Interviewer: The target is a glycoside hydrolase family 13 domain protein from Verrucomicrobiota: MAKQTEIPKKQAFRFTDPSAQSVQLVGDFTEWQKQAIPMHKGTGGVWTASVDLKPGMHHYLFIVDGEWCDDPECTLRVPNAYGGQNMVRKVV

The starting nanobody, numbered sequentially along its chain, is: QVQLQESGGGLVQPGGSLRLSCAASGDSFAFPVKGWYRQSPGKQRELVATIAYRGIENHVYSVKGRFTISRENAKNAWYLQMNSLKPEDTGVYYCHAHPFGEPSSWGQGTQVTVSS

Computed backbone of the complex, before any changes:
């Protein structure tokens, strides 16, 4: 029973910015900036990455051309110690 | 580990200007908070100016209107333009970065002396 609730599930992340030259995904699952995940720029300036995450709540943000940024499409957010909010992805 | 290196310090007359630079190297990180602190003789290190994530700037009152913090993200660098310098601005200036979930990183300091 516990093994099924711990199975990572593939999660897609996206950030739309046609003018950005780099976008990275950061979160509790990347040790934030330490193992930031480079995203891939696709058609229309939509940046994507896929990450396997266990069920539960995961905190994340984006780094866009060296600036830490919110996910404008995320509505579930909690305050952080840096003057902003962490985005929350719920994995079921 | 991130390494921070200051440059641009020196001796300047009252009313003069200096521009300090901070370059980050090593594990190349973007920082949610970066800035400048200073330590005057006989005093504790104090905040001068910061840029917080989302570009929010803070300045200590005594330098507001005289000092300007700025950044160049492509170079992973930030700057302190110091105008209308006064003798009380004399001190060692440290660049500062606050990585997410980790203790702050500091440069080794650059001396600023405002004297005739």

Designer: All structures and outcomes here are computed, and none is an experimental measurement.

Interviewer: Does the Y53G candidate hold the target more tightly?

Designer: Seemingly not; its predicted grip loosens greatly. The binder's Tyr53, in CDR2, rests against target Trp68, Cys69 and Tyr82 through Gly84, and hydrogen-bonds to Asp70 and the Gln85 backbone. Glycine has no side chain to do either job, and no reliable pose emerges.

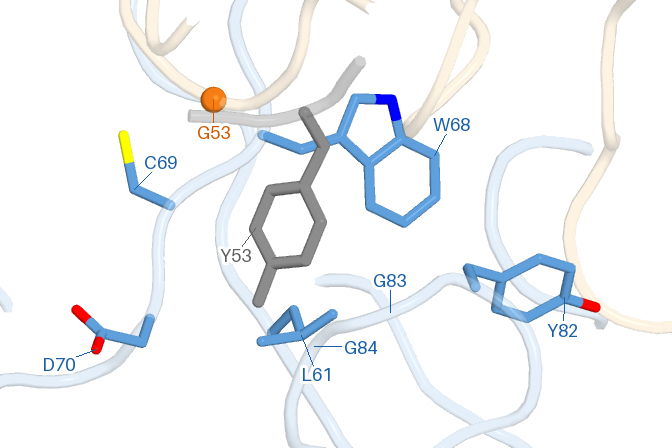
Y53G near target Trp68, Asp70 and Tyr82, with the old side chain gray, the new one orange and target residues blue. The close-ups each come from a single predicted structure, whose polar contacts are dashed; the description keeps to bonds found in a majority of the models.

Interviewer: How would you categorise E102Y, in CDR3?

Designer: Affinity-reducing, by prediction. The binder's Glu102 lies against target Lys34 and forms a salt bridge with it. Tyrosine gives up the negative charge, which probably explains the loss, though its own placement is uncertain.

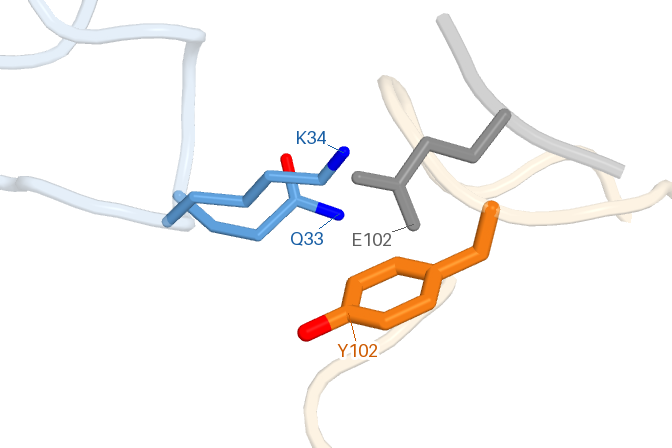
E102Y beside target Gln33 and Lys34.

Interviewer: Is binding preserved, improved or reduced with V33A and F100L together?

Designer: Sharply reduced in the model, with no dependable pose. The binder's Val33, in CDR1, touches target Tyr82, while Phe100, in CDR3, nestles among Trp32, Leu61, Trp68 and Tyr82. Both swaps remove hydrophobic bulk from an aromatic patch, but their effects can't be separated.

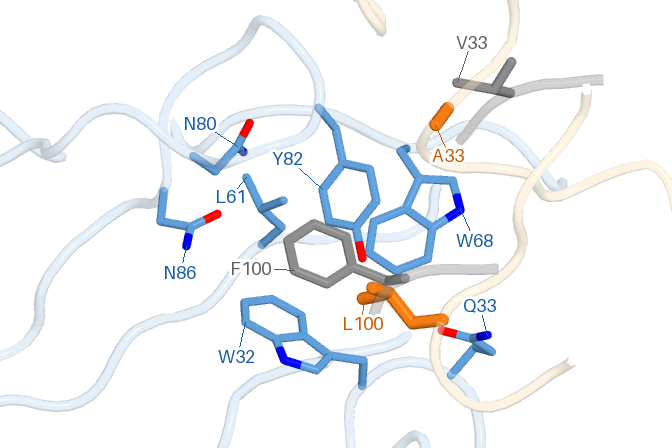
V33A and F100L with target Trp32, Trp68 and Tyr82.

Interviewer: Does Y53S tighten the hold?

Designer: Apparently not; the predicted hold is far weaker, and the pose is unresolved. Serine keeps a hydroxyl, but is presumably too short to reach target Asp70 and Gln85 as tyrosine does, and it has no ring for packing.

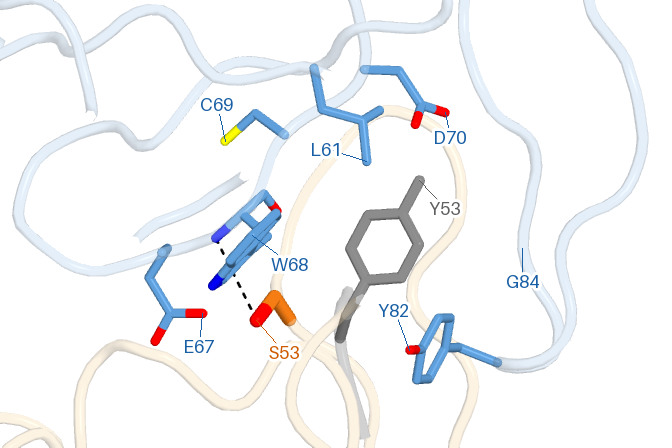
Y53S near target Trp68, Asp70 and Tyr82.

Interviewer: Which category fits P32N, in CDR1?

Designer: Strongly affinity-reducing, as modelled. The binder's Pro32 sits against target Trp68 and Tyr82. Asparagine offers those rings a polar amide in place of hydrocarbon, a likely mismatch, though there is no trustworthy pose to inspect.

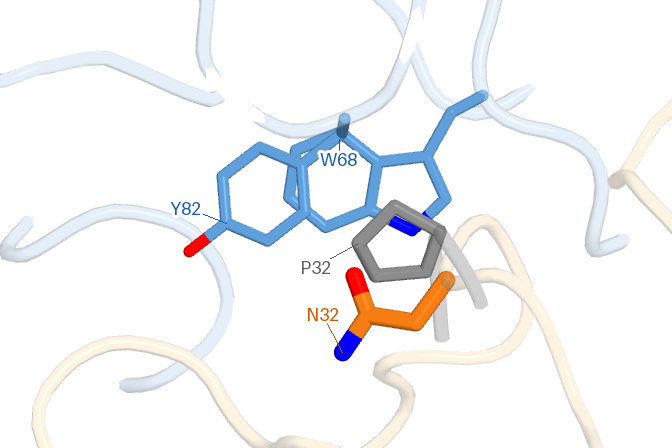
P32N laid onto the earlier pose, beside target Trp68 and Tyr82.

Interviewer: What happens to binding with R54H and F100G?

Designer: It is predicted to fall steeply, without a settled pose. The binder's Arg54, in CDR2, forms a salt bridge with target Asp70, which a shorter, mostly neutral histidine is unlikely to keep. Glycine also strips away the Phe100 ring. Either swap could be responsible.

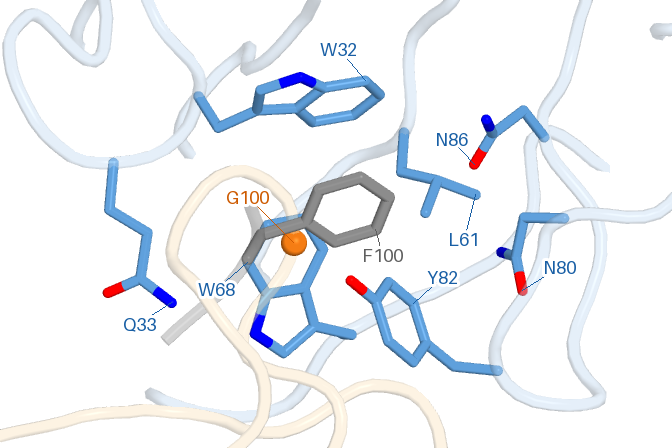
F100G among target Trp32, Leu61, Trp68 and Tyr82.

Interviewer: Does F31K, in CDR1, give a firmer grip?

Designer: Seemingly not; the computed grip is much looser and the pose uncertain. The binder's Phe31 only grazes target Trp68, so contacts don't explain this. Its ring may support the loop's shape in a way charged lysine can't.

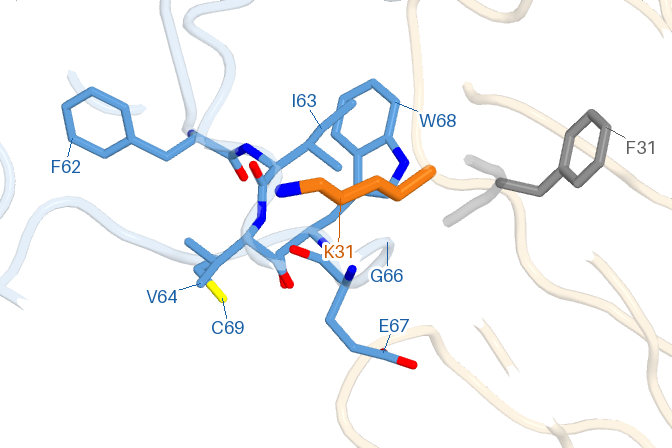
F31K laid onto the earlier pose, near target Ile63, Glu67 and Trp68.

Interviewer: How do you classify G101I with E102F?

Designer: Heavily affinity-reducing in the prediction, with no clear placement. The backbone of the binder's Gly101 hydrogen-bonds to target Tyr82, and isoleucine could crowd that stretch of CDR3. Phenylalanine meanwhile removes the charge that pairs with Lys34. Their shares of the loss are unknown.

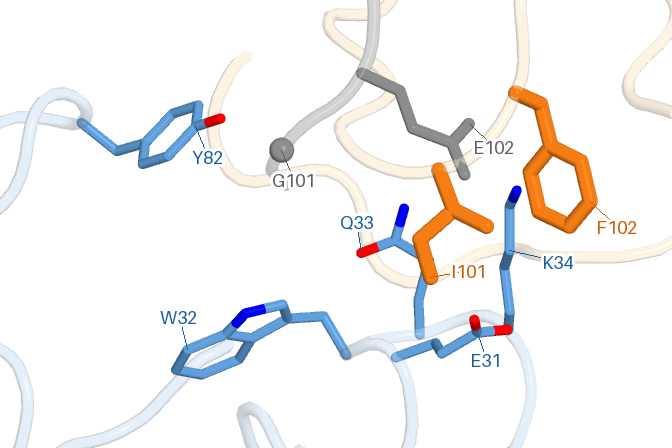
G101I and E102F laid onto the earlier pose, near target Lys34 and Tyr82.

Interviewer: Is binding preserved, improved or reduced following F100N?

Designer: Greatly reduced, the model suggests, and it finds no convincing pose. A small polar amide seems a poor substitute for a ring among target Trp32, Trp68 and Tyr82. None of these swaps is kept, so the starting design remains the current lead.

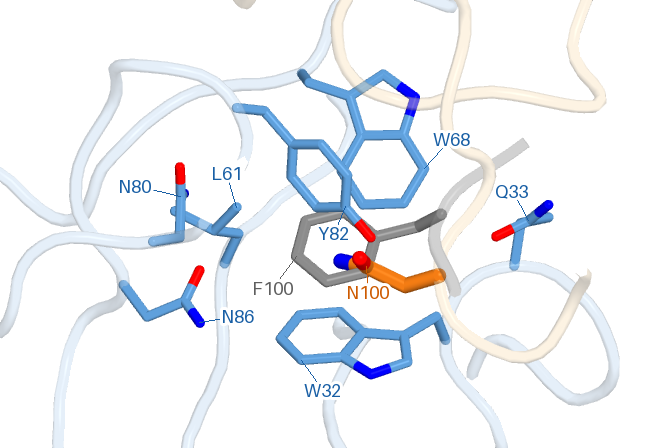
F100N among target Trp32, Leu61, Trp68 and Tyr82.

Interviewer: Does the P32I candidate hold on more tightly?

Designer: Seemingly yes, by prediction, and it becomes the current lead. Isoleucine meets the same target residues as proline, Trp68 and Tyr82, and its larger hydrophobic side chain may fit them more fully. Elsewhere, the binder's Tyr53 gains a hydrogen bond to target Asn80, while its Pro99 loses a backbone bond to Tyr82.

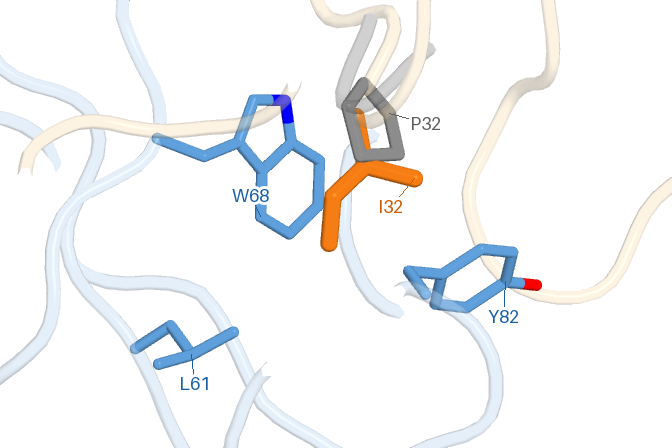
P32I with target Leu61, Trp68 and Tyr82.

Interviewer: How would you categorise R54K plus F100Y?

Designer: Affinity-enhancing in the model, so both join Ile32 in the current lead. Before these swaps, the binder's Arg54 has shifted to pair with target Asp17, touching Val64 and Cys69 and bonding backbone to backbone with Trp68. Lys54 pairs with Asp70 instead. Tyr100 keeps phenylalanine's aromatic packing and backbone bond to Gln33, and adds a hydrogen bond to Asn86. The binder's Tyr53 also trades Asn80 for Asp70. Both swaps conserve the old chemistry, and neither can take sole credit.

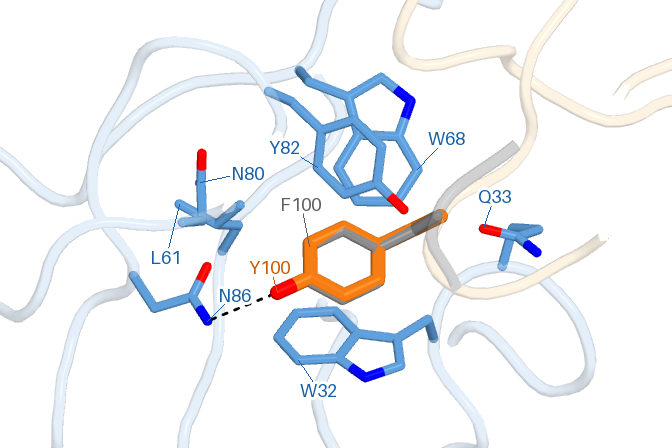
F100Y with target Trp32, Trp68, Tyr82 and Asn86.

Interviewer: What does A30P, in CDR1, do to binding?

Designer: It improves predicted binding and is carried into the current lead. Like alanine, proline touches target Ile63 and Gly66 and makes a backbone hydrogen bond to Trp68, but it also packs against that tryptophan. Its ring may steady the loop as well. The binder's Glu102 gains a hydrogen bond to target Gln33, while its Phe29 eases away from Gln33 and Lys34.

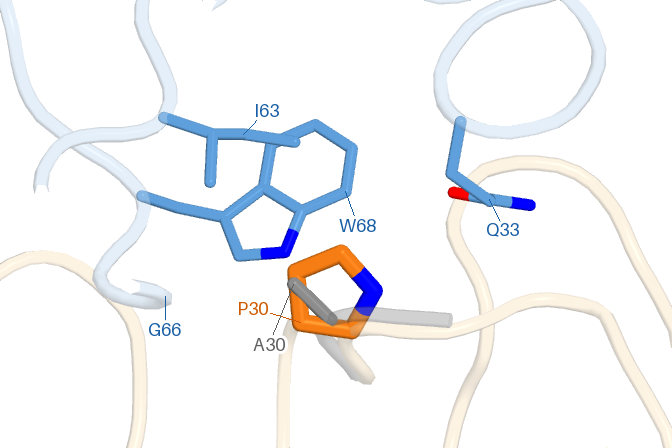
A30P beside target Ile63, Gly66 and Trp68.

Interviewer: Is the grip tighter with F29V and Y53S together?

Designer: Apparently not; the modelled grip slackens severely. In CDR1, Val29 meets target Gln33, which Phe29 only brushes. Ser53 touches just Trp68, giving up tyrosine's packing on Leu61, Asp70 and Gly84 and its bonds to Asp70 and Gln85. Since Y53S alone is so costly in the starting design, it is the likelier cause.

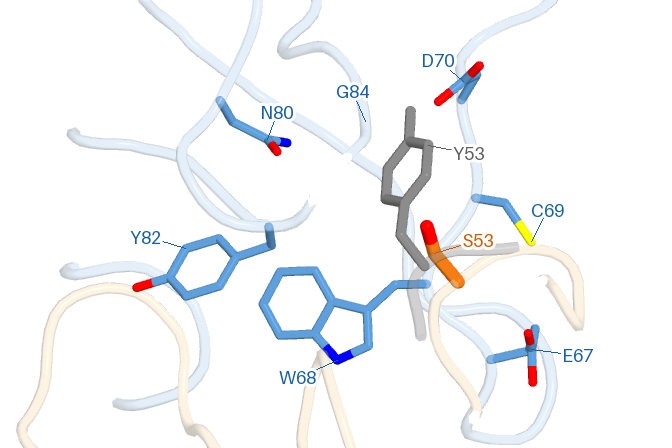
Y53S near target Trp68, Asp70 and Gly84.

Interviewer: Where does F31W fall?

Designer: It is computed to be affinity-reducing. In the current lead, the binder's Phe31 makes a backbone hydrogen bond to target Trp68, whereas Trp31 hardly reaches that residue. The binder's Pro30 also loses its Trp68 packing, and Glu102 its bond to Gln33. The larger ring may nudge CDR1 out of place.

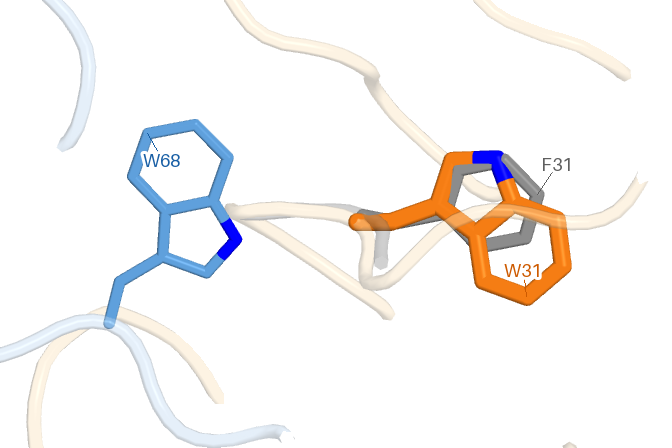
F31W beside target Trp68.

Interviewer: Is binding preserved, improved or reduced following Y100L?

Designer: Reduced by a wide margin, according to the prediction. Leucine still touches target Trp32, Trp68 and Tyr82 and keeps the backbone bond to Gln33, but the Asn86 bond goes. In CDR2, Tyr53 loses its Leu61 contact and bonds to Asn80 instead of Asp70, and Lys54 loses a backbone bond to Trp68. Hydrophobicity alone seems insufficient here; a flat ring probably matters.

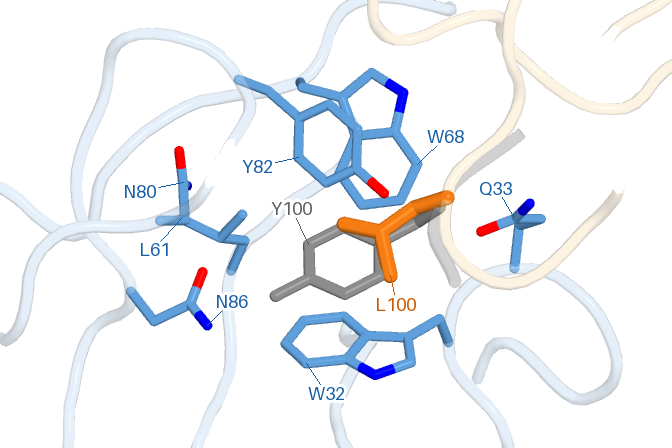
Y100L with target Trp32, Trp68, Tyr82 and Asn86.

Interviewer: Does combining Y53R and Y100H strengthen the hold?

Designer: Seemingly not; the predicted hold weakens. Arg53 packs against target Leu61 and Trp68, forms a salt bridge with Asp70 and keeps the Gln85 bond, but leaves Gly84. His100 keeps the aromatic neighbours and loses the Asn86 bond. The binder's framework Asn73 also loses its bond to the Asp65 backbone. The new salt bridge apparently doesn't offset these changes, though neither swap can be singled out.

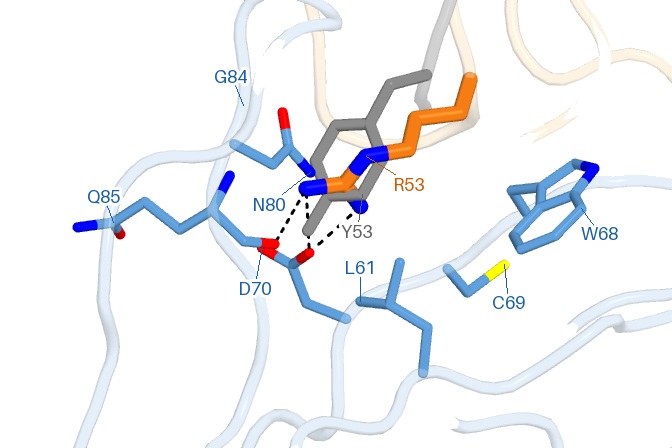
Y53R with target Leu61, Trp68, Asp70 and Gln85.

Interviewer: Which design comes out best overall?

Designer: The one carrying A30P, P32I, R54K and F100Y. It has a confidently modelled interface and is predicted to bind far better than the start: QVQLQESGGGLVQPGGSLRLSCAASGDSFPFIVKGWYRQSPGKQRELVATIAYKGIENHVYSVKGRFTISRENAKNAWYLQMNSLKPEDTGVYYCHAHPYGEPSSWGQGTQVTVSS

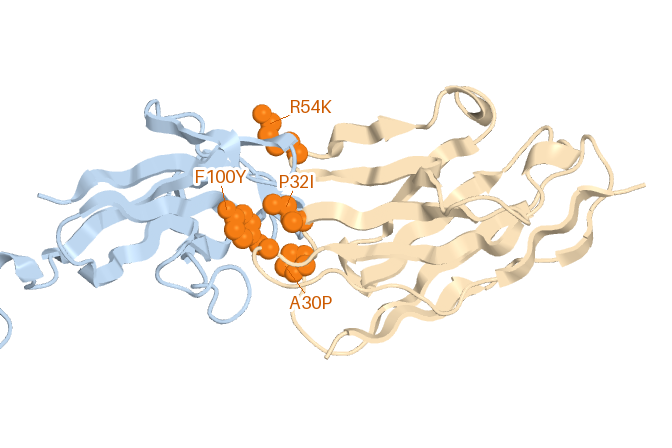
The whole final complex, with the target pale blue, the binder pale orange and side chains that differ from the start as orange spheres.

Interviewer: What does this target want from a binder?

Designer: The predictions favor covering its aromatic patch of Trp32, Trp68 and Tyr82, with polar contacts around the edge. On the binder, that means Pro30 and hydrophobic Ile32 against Trp68, Val33 beside Tyr82, and a six-membered aromatic ring at 100, with tyrosine also reaching Asn86. They favor tyrosine at 53 and a positive charge at 54, both engaging target Asp70, and an acid at 102 facing Lys34. Phe31 and Gly101 supply backbone bonds and seem best left alone, while framework Arg71 and Asn73 hold target Glu67.

They disfavor small side chains at 53, nonaromatic ones at 100, asparagine at 32, lysine or tryptophan at 31, and trading the charge at 102 for a ring.